A lysine on a strand of the FAD-binding FR-type domain of Fusarium oxysporum nitrate reductase [NADPH] marks the site where a nanobody is modelled to sit. The starting design offers this lysine an aspartate, lays CDR3 along its strand, and brings CDR1 and CDR2 against the neighbouring surface. All structures and binding effects here are computed, and none is an experimental finding.

Target sequence: KTWSKAILDKKTSISPDTKIFSFKLNHEAQKIGLPTGQHLMMRLRDPATREAIIRSYTPYSDGSDCGRLDILIKIYYDTPQRKGGVMTQALDALPIGHWVDFKGPTGKFVYH

Starting nanobody: QVQLVESGGGLVQAGDSLRLSCAASGRTSSISILGWFRQALGKEREFVAVIILNIGLKYYTDSVKGRFTISRDNAKNTVYLQMNSLKPEDTAVYYCARDKPNGTVVIPNDKHYHYWGQGTQVTVSS

Computed backbone of the complex, before any changes:
């Protein structure tokens, strides 16, 4: 499976540390669809180190909206006492209109 | 282009209920934030309630929690604000607003919403 691109379209702050990141999918990725409970791998480059950052996320979509990918993310900020989350801070710093790579889906989200 | 039209305002007594509607025309995106703001005479416009349409998350300012309910009807492209147990301090022009396209939105901040309706007057007499 190859990496596809998603373009960051919107950031929606719902609390001081939690945001919805909304992406537009490219044409090929729009045909795949995202079943409930599936994970995506996301990749971007750390703006400070330029190294690849890869993490898994479960999309936060109801499935009614082809071509879009919404991810609810808690951002773990650096403090003087501890390092925060590398991926979440890189996403928070990513400008609108820039892209990330994604691959998937993988796994399933299981309810009891 | 998106146009927003509020309706349902009026004059009511304290304790009454009223339902506001915000009808949207034009194509809406799959992720869209529709909010209600209000402006009383001589005051700054203040946040009331918001719904994040594709995931159904809702937020309310403290003074209306438990009394107001935001909801939507996707078939009609309409968002509602059900206002129960109205108080004279709820008197205001109520505006619906929609998020800024391709941008960052901070839910209670009216400067981040791009599309606005004309407003509908709600007057609650004691």
């Amino acid at each position: 499976k190859t990496w596809s691109k998603a373009i960051l379209d919107k950031k929606t702050s719902i609390s001081p540390d939690t945001k919805i990141f909304s992406f537009k999918l490219n044409h090929e990725a729009q045909k795949i669809g995202l079943p409930t409970g599936q994970h995506l791998m996301m990749r971007l480059r750390d703006p400070a180190t330029r190294e690849a950052i890869i993490r898994s996320y479960t999309p936060y979509s109801d499935g009614s909206d082809c071509g879009r990918l919404d991810i609810l993310i808690k951002i773990y900020y650096d403090t003087p006492q501890r390092k925060g989350g590398v991926m979440t801070q890189a996403l928070d710093a990513l400008p609108i209109g820039h892209w990330v790579d994604f691959k998937g889906p993988t796994g399933k989200f299981v309810y009891h | 282009q998106v146009q927003l039209v509020e309706s349902g305002g009026g004059l009511v007594q304290a304790g009454d209920s009223l339902r506001l509607s915000c009808a949207a025309s034009g194509r809406t995106s799959s992720i869209s934030i529709l909010g209600w703001f209000r402006q009383a005479l001589g005051k700054e416009r203040e946040f009331v309630a918001v719904i994040i349409l594709n995931i159904g998350l809702k937020y309310y300012t403290d003074s209306v929690k438990g009394r107001f309910t935001i909801s939507r009807d996707n078939a009609k492209n309409t968002v509602y604000l059900q206002m129960n147990s109205l108080k004279p301090e709820d008197t205001a022009v109520y505006y619906c607003a929609r998020d800024k396209p391709n941008g960052t939105v901070v839910i209670p901040n009216d400067k981040h919403y791009h599309y606005w309706g004309q407003g509908t007057q709600v007057t609650v007499s004691s």

Numbering runs sequentially along each chain, without an antibody scheme. Residues belong to the binder unless marked as the target's.

The first mutant combines N54H in CDR2 with T104E in CDR3. N54 only grazes target D62 and D70, while T104 rests on target K11. Its predicted affinity is higher than that of the starting design. H54 hydrogen-bonds to target D70, and E104 forms a salt bridge with target K11 while packing on it and on target I96. Both suit their charged partners, so either may help, and both are carried forward.

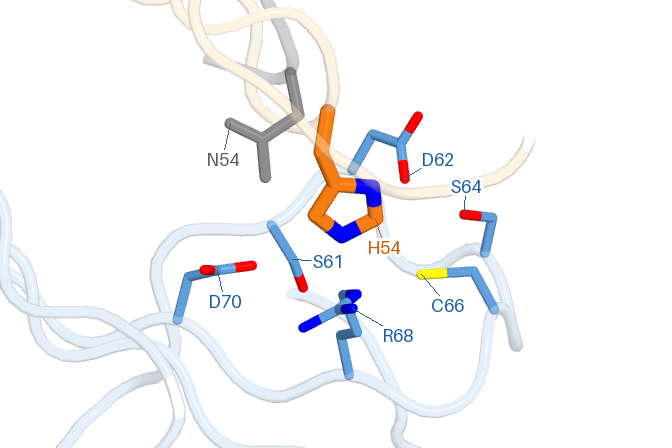
N54H near target D62 and D70, with the old side chain gray, the new one orange and target residues blue. Dashes in these pictures mark polar contacts in a single prediction; the discussion ignores those that don't recur across predictions.

I55W and K100D replace an isoleucine packed on target I20, Y60 and D70 and a lysine with a backbone hydrogen bond to target K10. In the prediction, this mutant greatly underperforms the best design so far. No reliable pose emerges. The indole may be too bulky, or the charge reversal may unsettle CDR3.

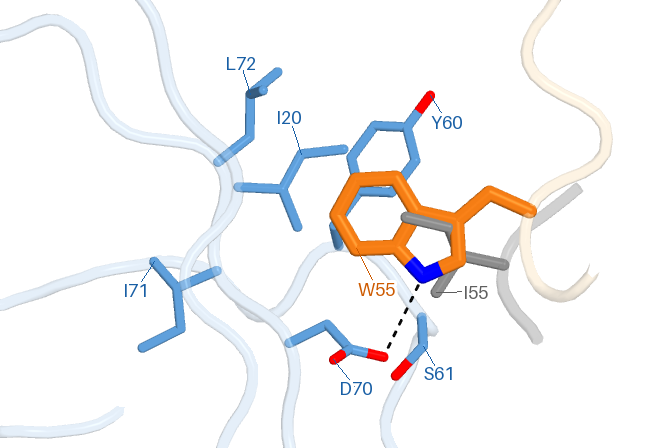
I55W beside target I20, Y60 and D70.

P101I and G103L both alter CDR3. P101 brushes target K10, and G103 pairs its backbone with those of target D9 and K11. The expected affinity trails far behind that of the best design so far. The complex cannot be placed with confidence. Glycine permits backbone angles and close approaches that leucine resists, which may matter here.

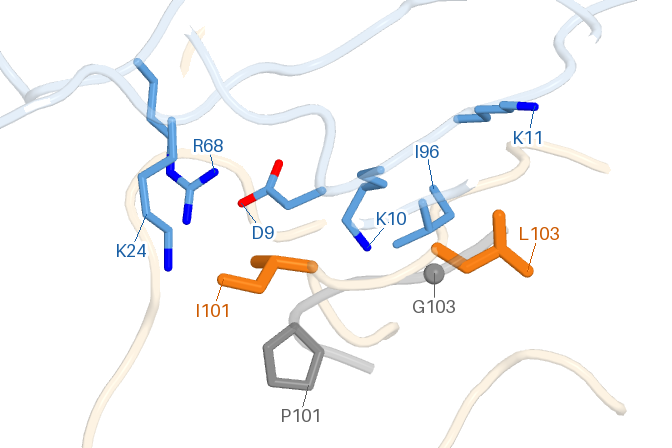
G103L and P101I laid onto the earlier pose, near target D9, K10 and K11.

I55Y and G103Y put tyrosines in place of the isoleucine on target I20, Y60 and D70 and the backbone-paired glycine. The pair is a predicted loss for binding. Y55 hydrogen-bonds to target D70 and the backbone of target Y60, but Y103 barely reaches the strand, and E104 loses its salt bridge. The lost strand pairing probably outweighs the new bonds.

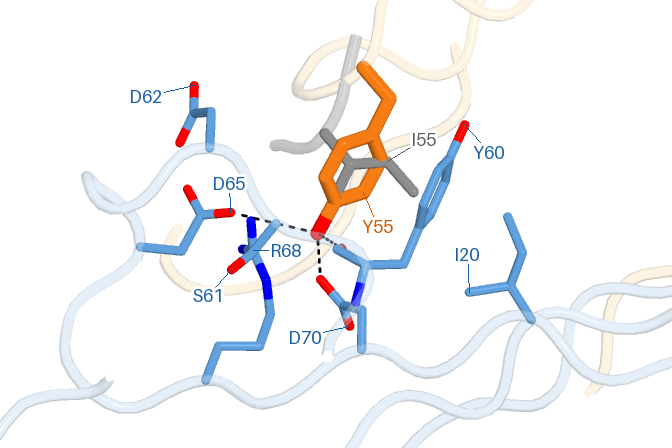
I55Y among target Y60, S61 and D70.

L57W changes a CDR2 leucine lying on target Y60, while G103I changes the glycine bonded to target D9 and K11. With both in place, modelled binding falls. W57 spans target I14 and Y60, but Y59 leaves target I14. I103 has only a backbone bond to target K10, and E104 trades its bridge to target K11 for bonds to target S13 and K19. This suggests that CDR3 has slipped along the strand.

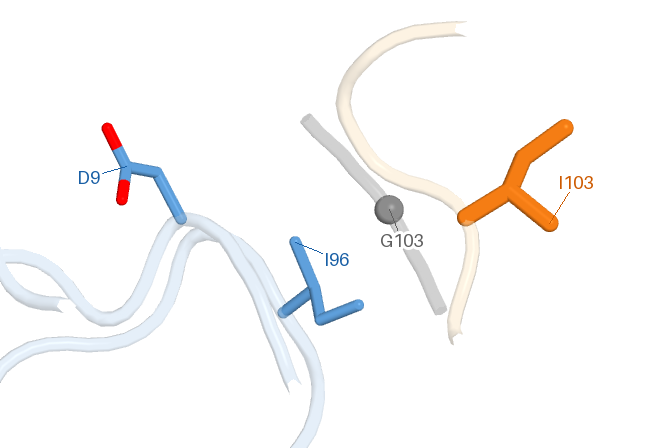
G103I near target D9 and I96.

S30T and N102G replace marginal residues: S30 in CDR1 skims target R68, and N102 skims target D9 and K10. Carrying them, the binder is expected to attach about as firmly as the best design so far. The new residues also make only glancing contact, which plausibly explains the result, and neither is kept.

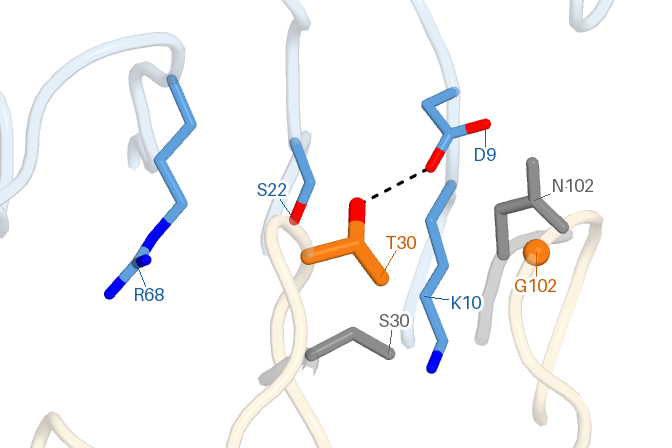
S30T and N102G near target D9, K10 and R68, with the old binder laid onto the new pose.

I31M and G103V change a CDR1 residue resting on target R68 and the strand-pairing glycine. The mutant's computed affinity is much lower than that of the best design so far. It has no dependable pose. Valine branches right beside the backbone and may obstruct pairing, though the methionine could share the cost.

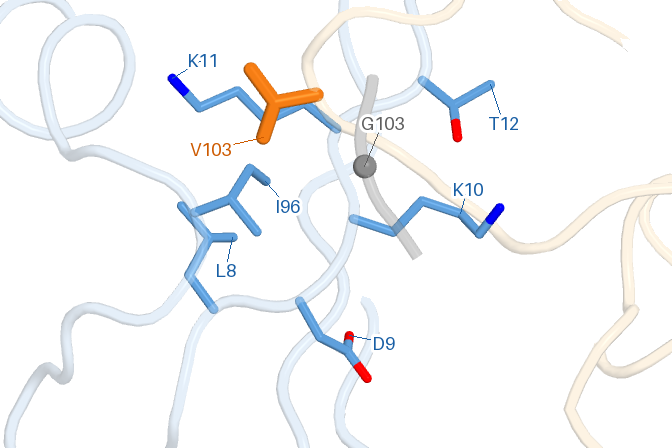
G103V laid onto the earlier pose, beside target D9, K10 and K11.

I55F and G103W bring aromatic rings to the contact with target I20, Y60 and D70 and to the pairing with target D9 and K11. The model has this binder performing far below the best design so far. Its placement is uncertain, but a tryptophan is likely hard to accommodate where the backbones meet.

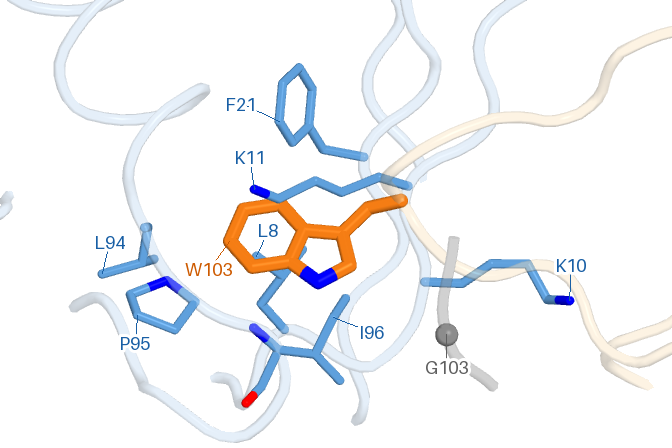
G103W laid onto the earlier pose, near target K11 and I96.

I31N and P101A replace the isoleucine on target R68 and the proline at the fringe of target K10. The predicted affinity they confer exceeds that of the best design so far. N31 still packs on target R68, both new residues make backbone hydrogen bonds to target K10, and V106 now rests on target S13. Removing the proline ring may let CDR3 settle around the lysine, and asparagine may better suit these charged surroundings. Both replacements are kept.

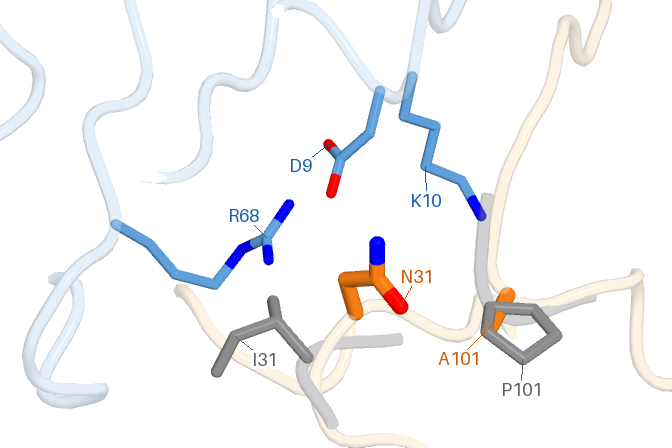
I31N and P101A around target D9, K10 and R68.

H54R and V106T change the histidine bonded to target D70 and the valine on target S13. Together they are a computed gain for binding. R54 forms a salt bridge with target D70 and packs on target D65 and R68, despite the latter's like charge. T106 stays on target S13. N31 leaves target R68 and hydrogen-bonds to target D9, while I52 and V105 gain packing on target I20 and T12. Arginine in an acidic patch is a likely cause, though its effect is not isolated. This becomes the best design so far.

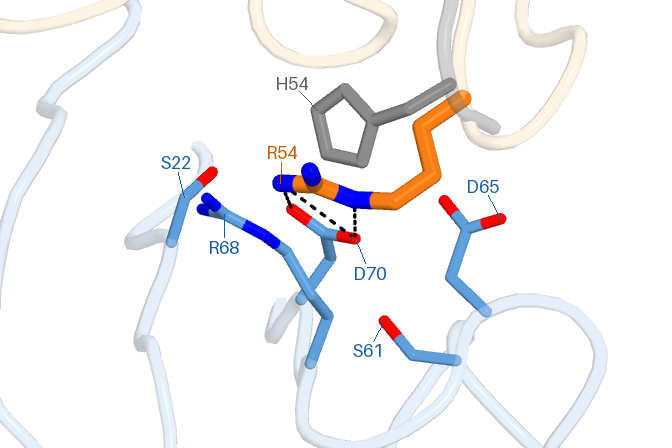
H54R among target D65, R68 and D70.

N31Q lengthens the residue bonded to target D9 and K10, and N102G strips a side chain now packed on target D9. With these replacements, predicted binding falls. Q31 keeps the bond to target D9 and reaches target R68. G102 gains a backbone bond to target K10, but positions 31 and 101 lose theirs, suggesting a poorer fit around the lysine.

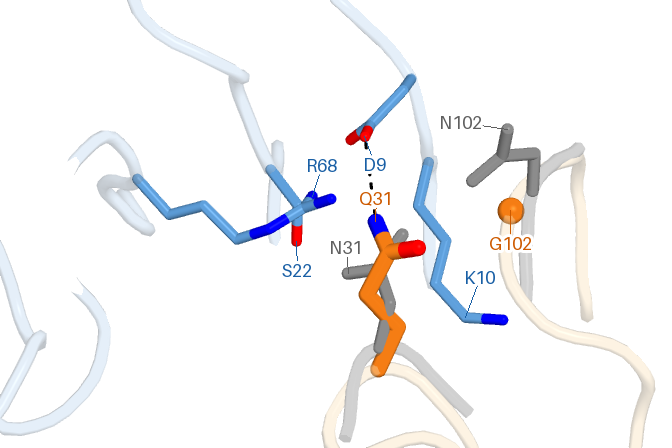
N31Q and N102G near target D9, K10 and R68.

S30Y and G103N replace a serine with no lasting contact and the glycine paired with target D9 and K11. So altered, the binder is expected to attach less firmly. Y30 packs on and hydrogen-bonds to target R68. N103 bonds to target K10 and keeps the pairing with target K11 but not D9, and A101 loses its bond to the lysine. Even a modest polar side chain seems to disturb this loop.

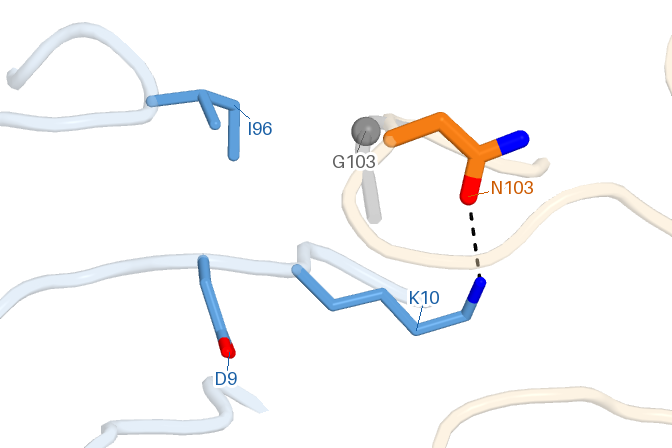
G103N beside target D9, K10 and I96.

N102S and T106I change residues lying on target D9 and S13. The modelled affinity is far lower than that of the best design so far. No trustworthy pose is found, and the earlier contacts do not explain so large an effect from such mild changes.

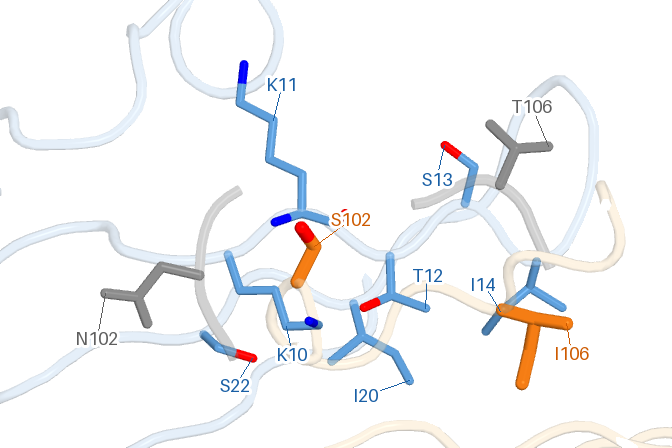
T106I and N102S laid onto the earlier pose, along the target strand from K10 to I14.

K100W and G103D replace residues whose backbones bond to target K10 and to target D9 and K11, respectively. In the model, this binder badly underperforms the best design so far. The pose is unresolved. An aspartate could both crowd the strand and repel target D9, and the tryptophan may add strain.

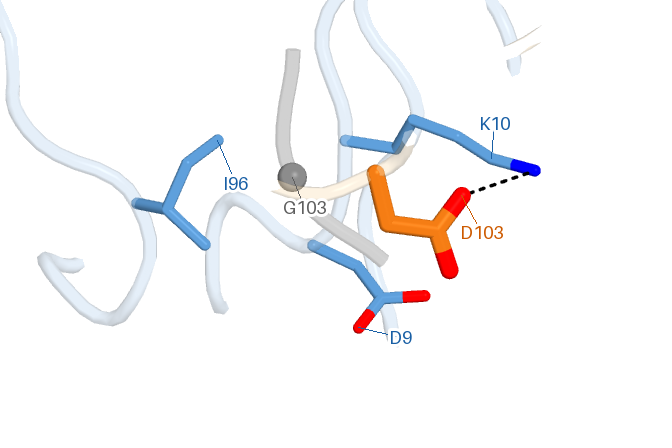
G103D near target D9, K10 and I96.

A101M and G103T enlarge the alanine bonded to target K10 and the strand-pairing glycine. The resulting affinity is predicted to trail that of the best design so far by a wide margin. T103 packs on target I96 and pairs with target K11 but no longer D9. M101 finds no stable contact, and K100 and N102 lose their hold on target K10 and D9. The added bulk appears to lift this stretch off the strand.

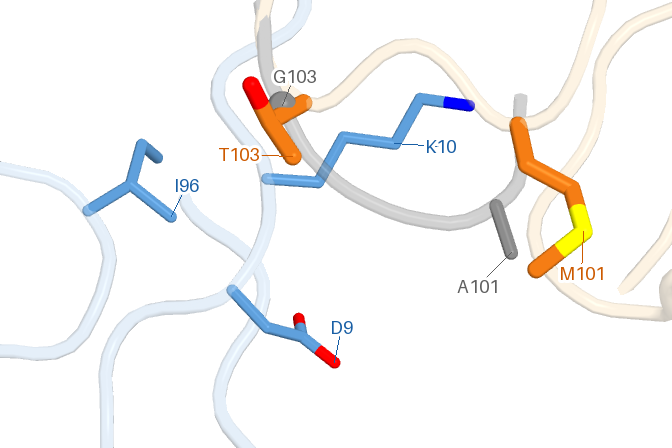
G103T and A101M near target D9, K10 and I96.

R54S and K100S shorten the arginine bridged to target D70 and the lysine whose backbone bonds to target K10. The computed verdict is a loss for binding. S54 makes only a hydrogen bond to target D70, S100 has no steady partner, and I52 and V105 lose packing. N31 picks up target R68, which evidently does not compensate.

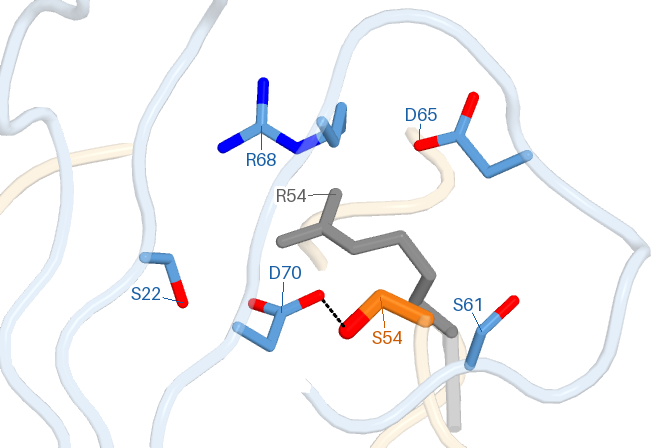
R54S near target D65, R68 and D70.

N31F and E104D replace the asparagine bonded to target D9 and K10 and the glutamate packed on target K11 and I96. With both present, predicted binding falls steeply. F31 lies on target S22 and R68 without the asparagine's bonds, the shorter D104 misses target I96, and A101 lets go of target K10. Lost hydrogen bonding and lost reach may both contribute.

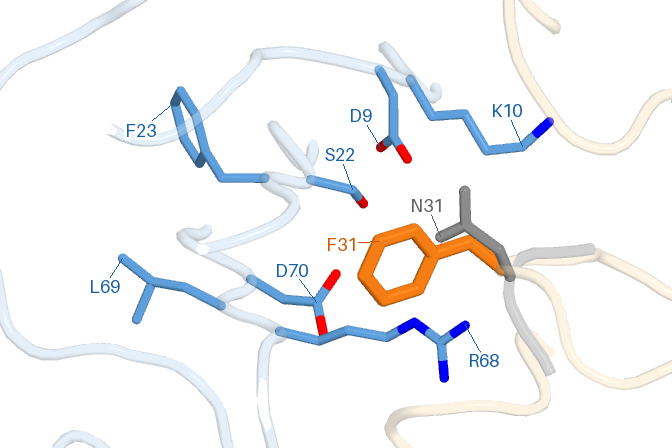
N31F among target D9, K10, S22 and R68.

S30R and R54K change the uncommitted serine and the arginine bridged to target D70. This mutant is expected to attach much less firmly than the best design so far. Yet R30 forms a salt bridge with target D62, and K54 does so with target D65 and D70. Meanwhile N31, A101 and N102 lose contacts with target D9 and K10, so the acidic loop may be drawing the binder away from the strand.

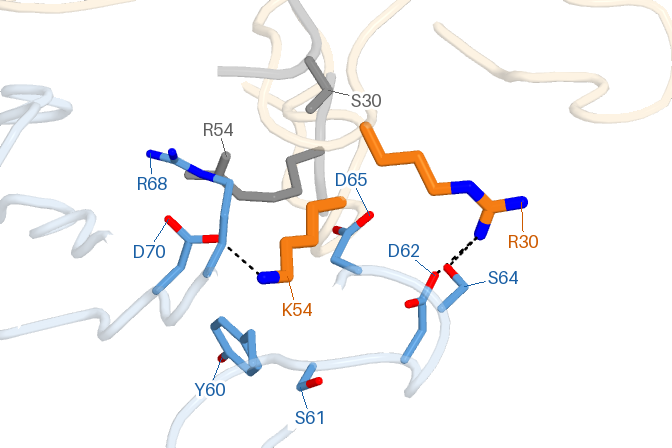
R54K and S30R near target D62, D65 and D70.

S30N and R54I replace the same free serine and salt-bridged arginine. The mutant's predicted affinity is lower than that of the best design so far. N30 hydrogen-bonds to target D62 and S64, and I54 packs on target Y60 and D70 but cannot pair with a charge. N31 exchanges target D9 for S22, again suggesting a shift away from the strand.

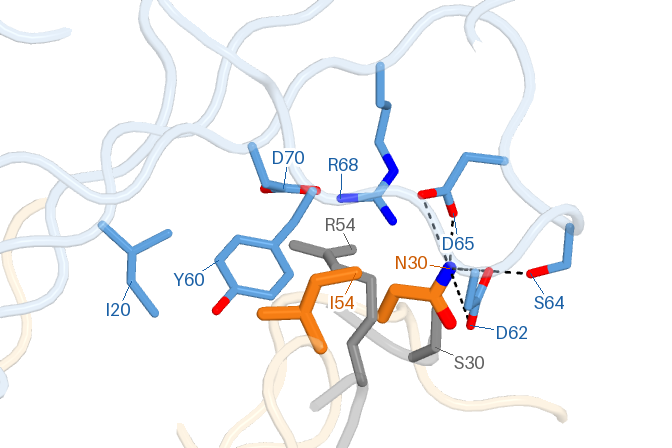
R54I and S30N near target Y60, D62, S64 and D70, with the old binder laid onto the new pose.

The best design overall is the mutant that introduces H54R and V106T. It differs from the start by I31N, N54R, P101A, T104E and V106T, has a confidently modelled interface, and is predicted to bind far better.

Final nanobody: QVQLVESGGGLVQAGDSLRLSCAASGRTSSNSILGWFRQALGKEREFVAVIILRIGLKYYTDSVKGRFTISRDNAKNTVYLQMNSLKPEDTAVYYCARDKANGEVTIPNDKHYHYWGQGTQVTVSS

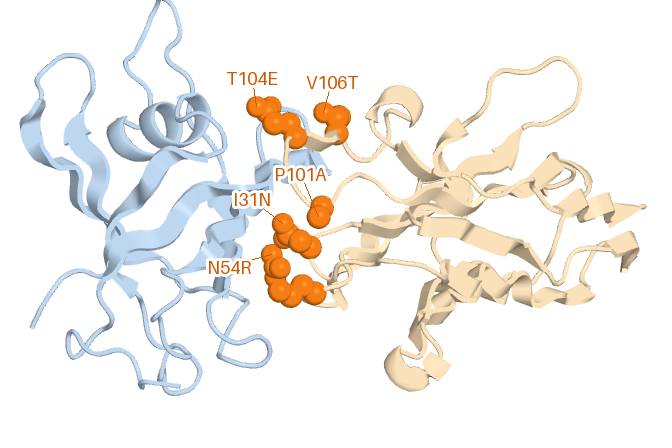
The whole final complex, with the target pale blue, the binder pale orange and side chains that differ from the start as orange spheres.

For this target, the predictions favor a CDR3 that pairs with the strand from target D9 to S13 through the backbones of G103, V105 and I107. They favor glycine at 103: every mutant that replaces it fares worse, although each carries a second replacement. Around target K10 they favor the salt bridge from D99 and backbone bonds from N31, K100 and A101, with a short amide at 31 and a small residue at 101. Position 104 appears to suit a glutamate long enough to lie across target K11 and I96, and position 54 an arginine facing target D70. Nonpolar packing comes from I33, I52, I55, L57, Y59 and I107 against target T12, I14, I20 and Y60. The predictions give no support to aromatic bulk at 55, larger residues at 30, or any new contact bought by loosening the hold on target D9 and K10.